The binder covers a broad stretch of β-sheet on a nuclear transport factor 2 family protein from Pseudomonadota, along with part of a helix and a loop near the target's N-terminus. The surface mixes hydrophobic patches with polar and charged side chains, and the binder, a 71-residue miniprotein, lays two helices across it.

Target sequence: MTAREAPLFTPDTLPLLLAGQGIDAPAAQAAVQAGLQVLQDFMRTFNARDALAWAQVMNYPHVRLAGDQVIVWHNAADYAAANDLTPLANTGWAYSRWDFIRPVQADATKVHFALQFTRYDAQDRARQSFQALYVVTLQDGHWGVQSRSSYAGVLTPGAAF

Starting binder: GLTPADRELIRRLQLFLESQYLDFLTRFVRENDYDPDDPQQQRDARRFVRRIEREIDEILRAVRERLEAQH

Computed backbone of the complex, before any changes:
Amino acid sequence: MTAREAPLFTPDTLPLLLAGQGIDAPAAQAAVQAGLQVLQDFMRTFNARDALAWAQVMNYPHVRLAGDQVIVWHNAADYAAANDLTPLANTGWAYSRWDFIRPVQADATKVHFALQFTRYDAQDRARQSFQALYVVTLQDGHWGVQSRSSYAGVLTPGAAF
Amino acid sequence: GLTPADRELIRRLQLFLESQYLDFLTRFVRENDYDPDDPQQQRDARRFVRRIEREIDEILRAVRERLEAQH
């Protein structure tokens, strides 16, 4: 195996990787519950359009992959400053809801979630649904969203939506 | 063809693999003290993401082929 550009995974290692997910252990289940609370706080603060409160839900550095853009915020102040939700609301968005949240992998301090959310208008009509992957971590005593991959795109350059 | 259980396995594998590259990308950000305003670092990050995406596609294709051959 070469030292560079070696395959990250092979089909022959798949069963070993899936067996190592660890999600059934009690500490991992506690982390899943903490992560679910973080995602509820994420949705609540996002729907409130409260950029300062929303920024406190994250861990930093916070990484968002959307399309071919890798966006990083190093602290909550930078996140809040970049993430005024008025442009999203001007598209007719009124609120979002989680459709499902499924843990994929967990240990005592980190959970990977596969999830879907739907954006709704003020008449409760579904506009569009998006799948995403969120990584939630315990960092310095704080559970927060450390990174996410989103198919919702980037409405405003440098924003998390 | 693929059974419903096979399709669920492939979906779970895809989610697992994609979640791993978020971890790798996060480590890349930390290890390089990534500057999102640096065009060279943005290019490097995109190259890394595309390499991982190709690897995931190749794995999923190979797994689909094996499952189809079993049925």

Every structure and binding effect here comes from a model's prediction and its assessment of the interface, with nothing measured. Each round mutates the parent, meaning the best design so far.

Round 1 makes R12N in the binder's first helix, where Arg12 has no stable contact with the target. The variant ranks better and becomes the parent. Asn12 hydrogen-bonds to the target's Arg102, and the binder's Arg11 no longer sits close to that like charge. Less positive charge near a target arginine may be what helps in this setting.

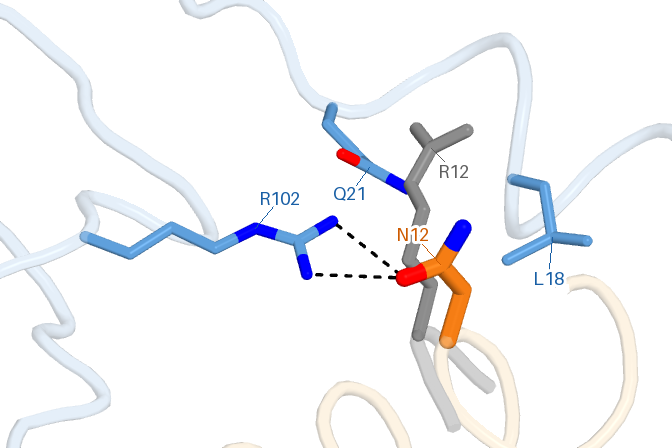
R12N near the target's Leu18, Gln21 and Arg102, with the old side chain in gray, the new one in orange and target residues in blue. These views use one predicted model apiece and draw its polar contacts as dashes; the discussion ignores those that don't recur across predictions.

Round 2 tries R51M in the second helix, where Arg51 grazes the target's Glu5. It ranks far worse, and the model cannot place the binder with confidence. Methionine keeps much of the length but drops the charge, so attraction to Glu5 may matter more than the light contact suggests.

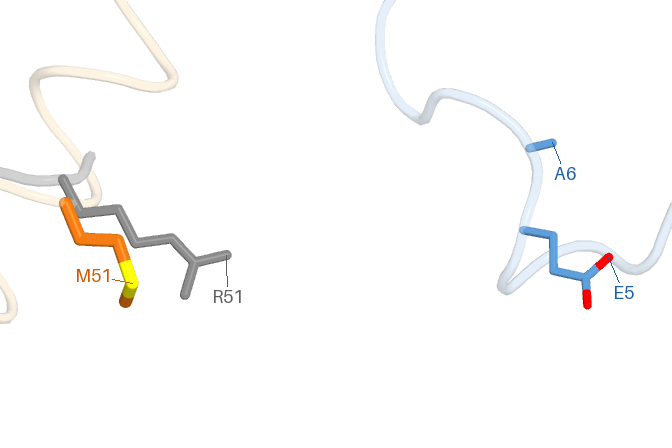
R51M beside the target's Glu5 and Ala6.

Round 3 combines L15I, L17T, L22F and E55Y. The binder's Leu15 rests on the target's Ala114, Leu17 on Phe9, and Leu22 on Leu133, Val135, Ser147, Arg148 and Ser149, while Glu55 brushes Leu8. The set is predicted to diminish binding sharply, leaving no reliable pose. Threonine offers less hydrophobic surface and phenylalanine could crowd the Leu22 site, but the blame cannot be assigned.

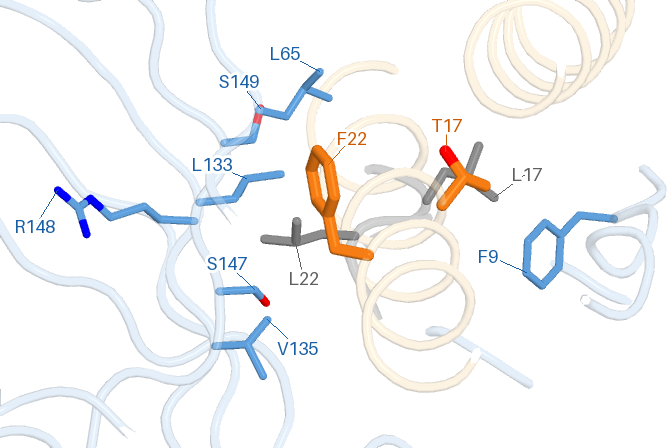
L22F and L17T with the target's Phe9, Leu133, Val135 and neighbors.

Round 4 brings L9P, E18Y, L25F and Y34A. The binder's Leu9 contacts the target's Leu14, Glu18 skims Leu133, Leu25 lies over Val63, Leu65 and Val70, and the loop residue Tyr34 leans on Val72. This variant ranks far worse, with its placement uncertain. A proline inside a helix, extra bulk on the sheet and the loss of the loop's aromatic ring are all possible causes.

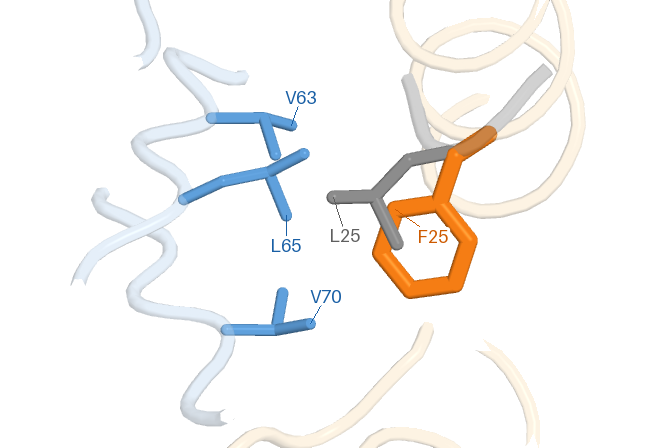
L25F over the target's Val63, Leu65 and Val70.

In round 5 the mutations are L17H, E18Q, R27K and E55P. On the binder, Leu17 meets the target's Phe9, Glu18 and Glu55 lightly touch Leu133 and Leu8 respectively, and Arg27 has no regular partner. Predicted binding drops steeply, and no dependable complex emerges. Proline could disrupt the second helix, and histidine may suit Phe9 less well than leucine does.

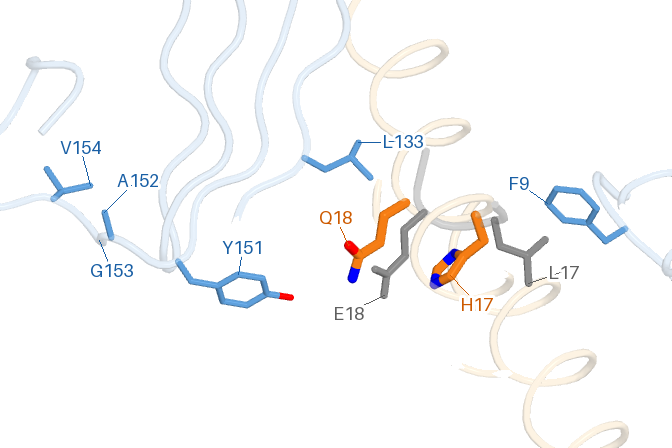
E18Q and L17H with the target's Phe9, Leu133 and Tyr151 among the surrounding residues.

Round 6 tests E53V, at a second-helix glutamate that just reaches the target's Gly67. The ranking is about level, so the parent stays. Val53 picks up the target's Ala160, a small hydrophobic contact that apparently adds little.

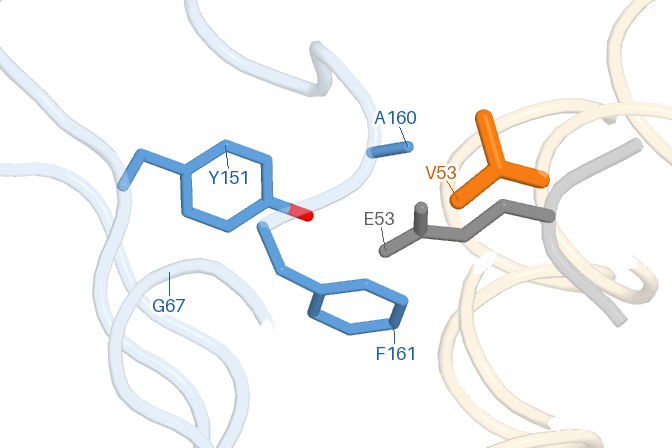
E53V near the target's Gly67, Tyr151, Ala160 and Phe161.

Round 7 takes the same glutamate beside the target's Gly67 and reverses its charge with E53K. This too ranks about even and is set aside. Lys53 hydrogen-bonds to the backbone of Gly67. With acidic, hydrophobic and basic side chains performing alike, the position seems peripheral.

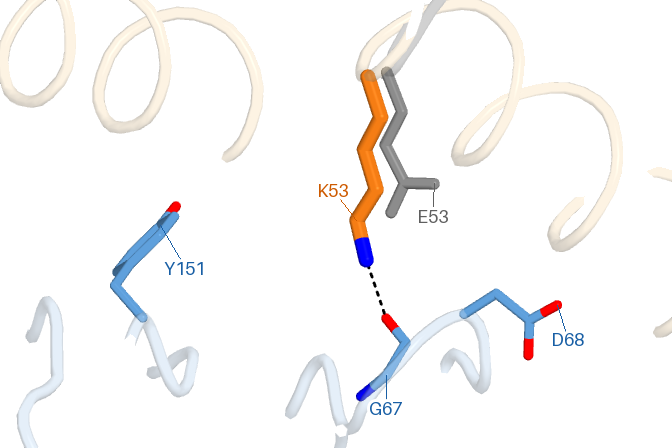
E53K near the target's Gly67, Asp68 and Tyr151.

Round 8 groups L9M, Q20Y, Y21H and L22F. The binder's Leu9 touches the target's Leu14, Gln20 lies against Phe9 and hydrogen-bonds to Gln105, Tyr21 has no steady partner in the parent, and Leu22 occupies its site by Leu133 and Val135. The variant ranks worse, and the binder shifts. Tyr20 reaches the target's Phe9, Thr13 and His112 but lacks the bond to Gln105, Phe22 trades Leu133 for Leu65, and Met9 and His21 make no lasting contact. The two larger rings may displace the helix, though neither is tested alone.

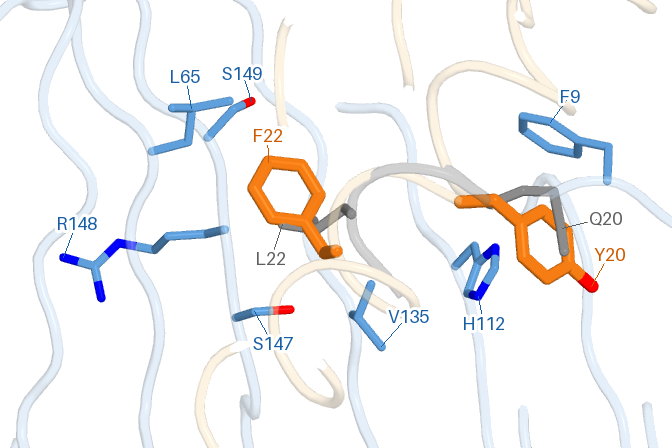
L22F and Q20Y with the target's Phe9, Leu65, His112, Val135 and neighbors.

Round 9 changes only the binder's Tyr21, which holds no consistent target contact, through Y21K. The mutation is predicted to boost binding greatly, and it is carried forward. Lys21 settles against the target's Leu65, presumably using the hydrocarbon part of its side chain. Elsewhere, the binder's Phe16 gains the target's Gln105, Phe24 gains Phe9 and Phe48 gains Leu8, while a few contacts fade, including the Asn12 hydrogen bond. Replacing a rigid ring with a flexible chain may let the whole binder seat better.

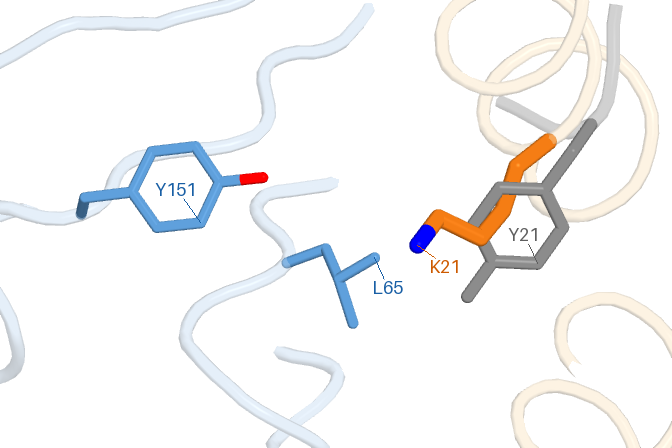
Y21K beside the target's Leu65 and Tyr151.

Round 10 makes R46E, where the second helix's Arg46 sits against the target's Asp68. The ranking hardly moves, and the mutation is not kept. Glu46 only grazes the target's Asp68 and Gln69. Since even a like charge is tolerated, charge pairing here probably contributes little.

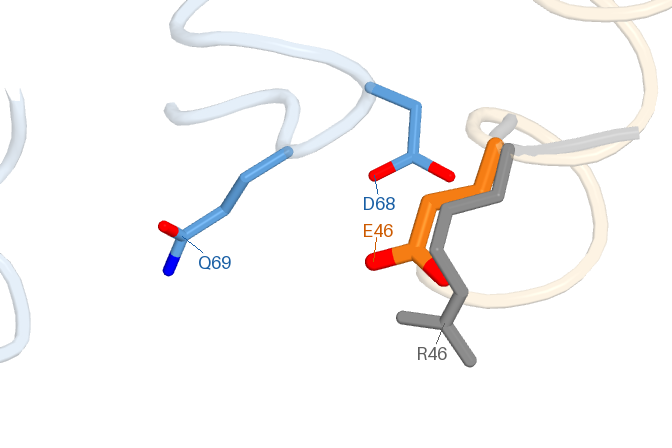
R46E next to the target's Asp68 and Gln69.

Round 11 applies L9E, N12R, E18Q and V49A. The binder's Leu9 now has no stable partner, Asn12 and Glu18 skim the target's Arg102 and Leu133 respectively, and Val49 contacts Leu65. Predicted binding is essentially unchanged, so the parent stands. Glu9 and Arg12 make no steady contact, Gln18 still skims Leu133, and Ala49 lightly meets the target's Leu65, Asp68 and Val70. Arginine returns to position 12 without a net cost, so the earlier benefit of asparagine may depend on context or be masked by the other mutations.

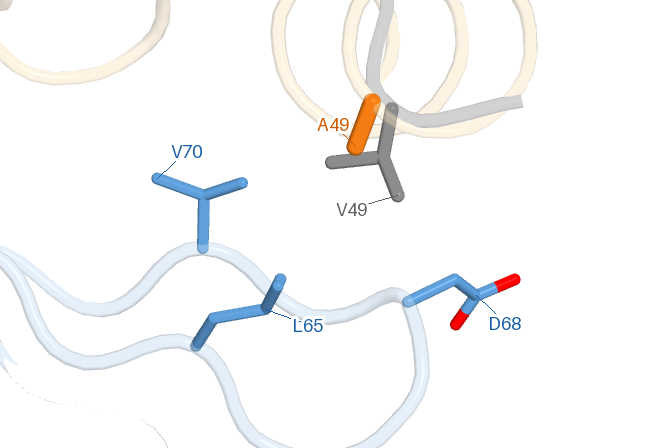
V49A near the target's Leu65, Asp68 and Val70.

Round 12 introduces L15I, S19G, Q20H and R46K. The binder's Leu15 rests on the target's Ala114, Ser19 hydrogen-bonds to His112, Gln20 contacts Phe9 and bonds to Gln105, and Arg46 lies against Asp68. The combination ranks better, and all four mutations pass into the new parent. Ile15 moves to the target's Val104, Gly19 lightly touches His112, Leu133 and Val135, and Lys46 just brushes Asp68. His20 keeps both glutamine interactions and adds His112. A compact ring that can still hydrogen-bond, with room freed by the adjacent glycine, could explain the gain, but no single mutation can claim it.

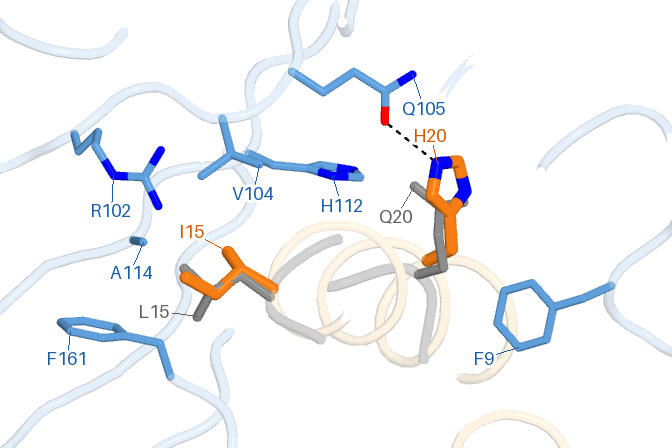
Q20H and L15I with the target's Phe9, Val104, Gln105, His112 and Ala114.

Round 13 is the reversion I15L, at the isoleucine touching the target's Val104. It ranks about the same, and Ile15 stays. Leu15 reaches both Val104 and Ala114 on the target. Either aliphatic shape seems to fit, so L15I is unlikely to account for the previous gain.

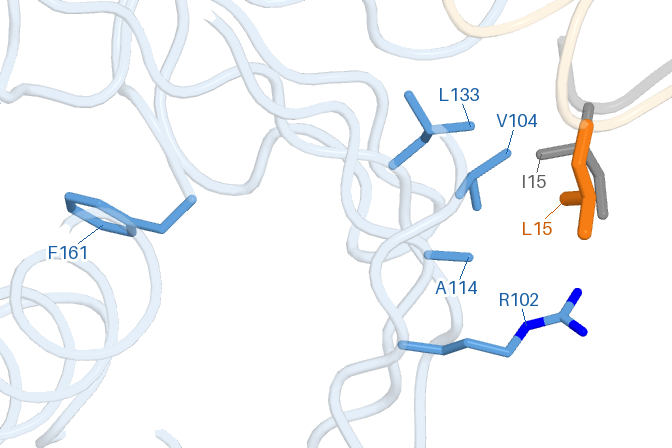
I15L near the target's Val104, Ala114 and Leu133.

Round 14 adds a hydroxyl with F48Y, where the binder's Phe48 leans on the target's Leu8. There is no clear change in rank, and phenylalanine is retained. Tyr48 keeps the same contact, which suggests that the shared ring is what Leu8 uses.

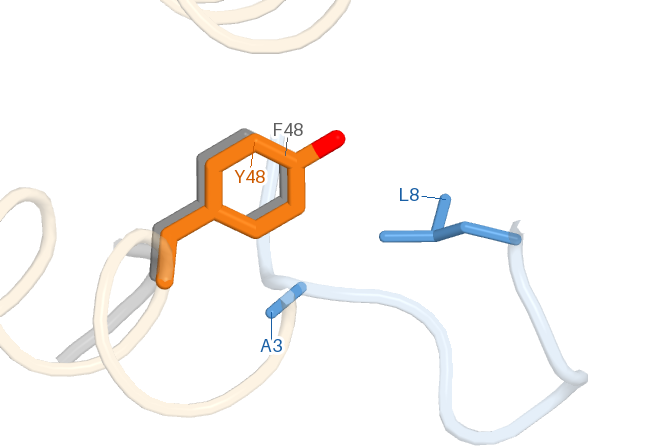
F48Y with the target's Ala3 and Leu8.

Round 15 tries T26V, at a first-helix threonine in light contact with the target's Val63, Gln146 and Ser147. The variant ties with the parent, roughly, and is left behind. Val26 sits more snugly against Val63 and Gln146, so a small branched side chain appears to serve with or without a hydroxyl.

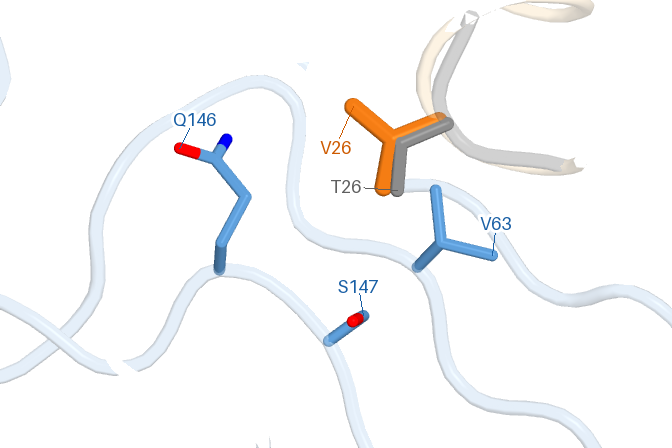
T26V beside the target's Val63, Gln146 and Ser147.

Round 16 combines L9R, I15W, L17F and D23F. The binder's Leu9 has no regular contact, Ile15 meets the target's Val104, Leu17 meets Phe9, and Asp23 forms a salt bridge with Lys110 and a hydrogen bond with His112. Together they are predicted to diminish binding. Arg9 finds no partner, Trp15 spreads over the target's Ala114, Gln131, Ala132 and Leu133, and Phe17 adds Leu14, but Phe23 only grazes Lys110. The hydrogen bond from the binder's Arg30 to the target's Gln146 also disappears. The lost polar interactions may outweigh the added hydrophobic contact.

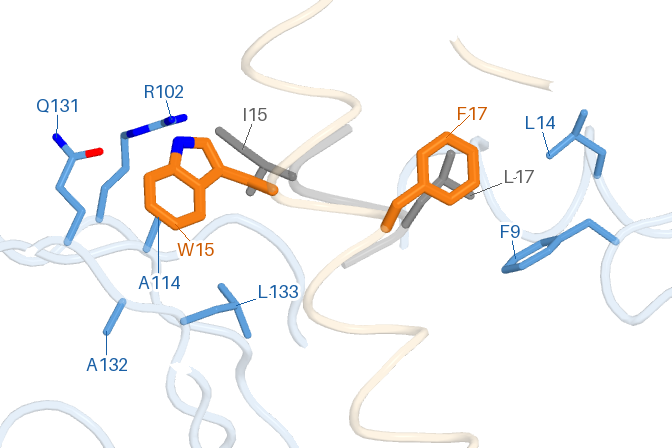
I15W and L17F with the target's Phe9, Leu14, Ala114, Leu133 and neighbors.

Round 17 makes D37Q in the binder's connecting loop, where Asp37 has no lasting target contact. It ranks much like the parent, which remains in place. Gln37 finds no partner either, as fits a position away from the interface.

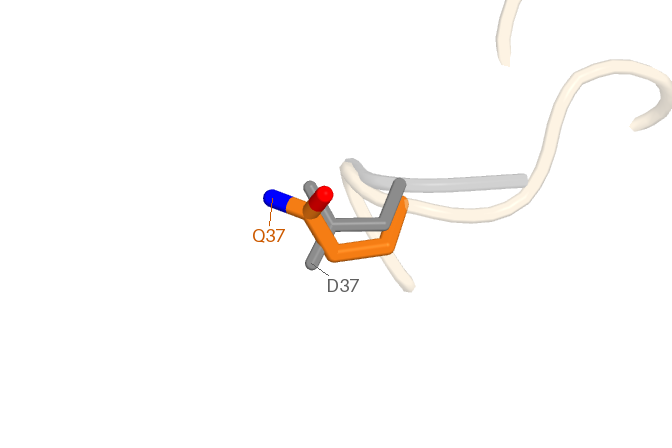
D37Q, with no target residue close enough to be drawn.

Round 18 brings F16S, L17R, E18M and L25G. The binder's Phe16 lies against the target's Leu17, Gln21 and Gln105. The binder's own Leu17 contacts the target's Phe9, Glu18 skims Leu133, Tyr151 and Phe161, and Leu25 covers Val63, Leu65 and Val70. The result ranks far worse, with no trustworthy pose. Removing three hydrophobic interface side chains at once is the likely cause.

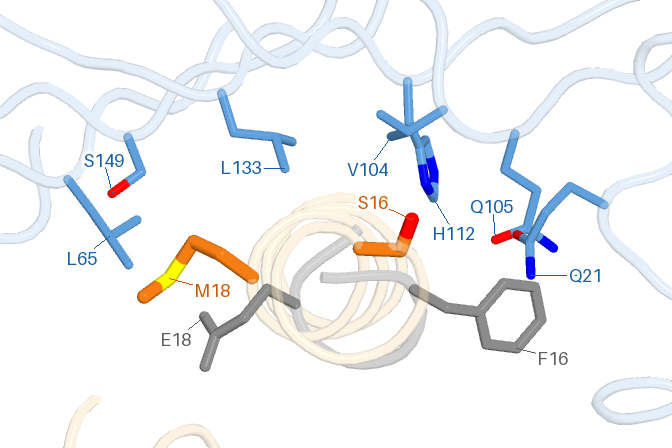
F16S and E18M with the target's Gln21, Gln105, Leu133 and neighbors.

The best design overall is the one from round 12, carrying R12N, L15I, S19G, Q20H, Y21K and R46K. It ranks far better than the start, and its predicted interface is confident.

Final binder: GLTPADRELIRNLQIFLEGHKLDFLTRFVRENDYDPDDPQQQRDAKRFVRRIEREIDEILRAVRERLEAQH

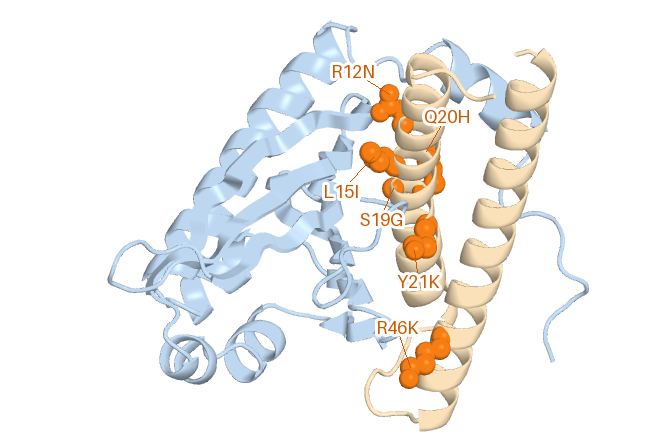
The whole final complex, with the target in pale blue, the binder in pale orange and the side chains that differ from the start as orange spheres.

For this target, the predictions favor a hydrophobic face along the first helix: the binder's Phe16 by the target's Leu17, binder Leu17 and Phe24 on Phe9, Leu22 by Leu133 and Val135, and Leu25 and Val29 over the patch around Val63. The binder's Tyr34 extends that face to Val72, and its second helix covers the target's Leu8 and Phe9 with Phe48, Ile52, Ile56 and Ile59. Support for these comes from modelled contacts and grouped mutations.

The clearest single preferences are binder lysine over tyrosine at 21, next to the target's Leu65, and arginine over methionine at 51, near Glu5. The best model also pairs the binder's His20 with the target's Gln105, Asp23 with Lys110 and His112, Arg30 with Gln139 and Gln146, Glu55 with the backbone of Leu8 and Phe9, and, less consistently, Asn12 with Arg102. Binder position 15 accepts leucine or isoleucine, and 26, 37, 46, 48 and 53 tolerate the substitutions tried. The predictions disfavor combinations that put proline in a helix, strip the hydrophobic face, or place larger aromatics at 22, 23 or 25.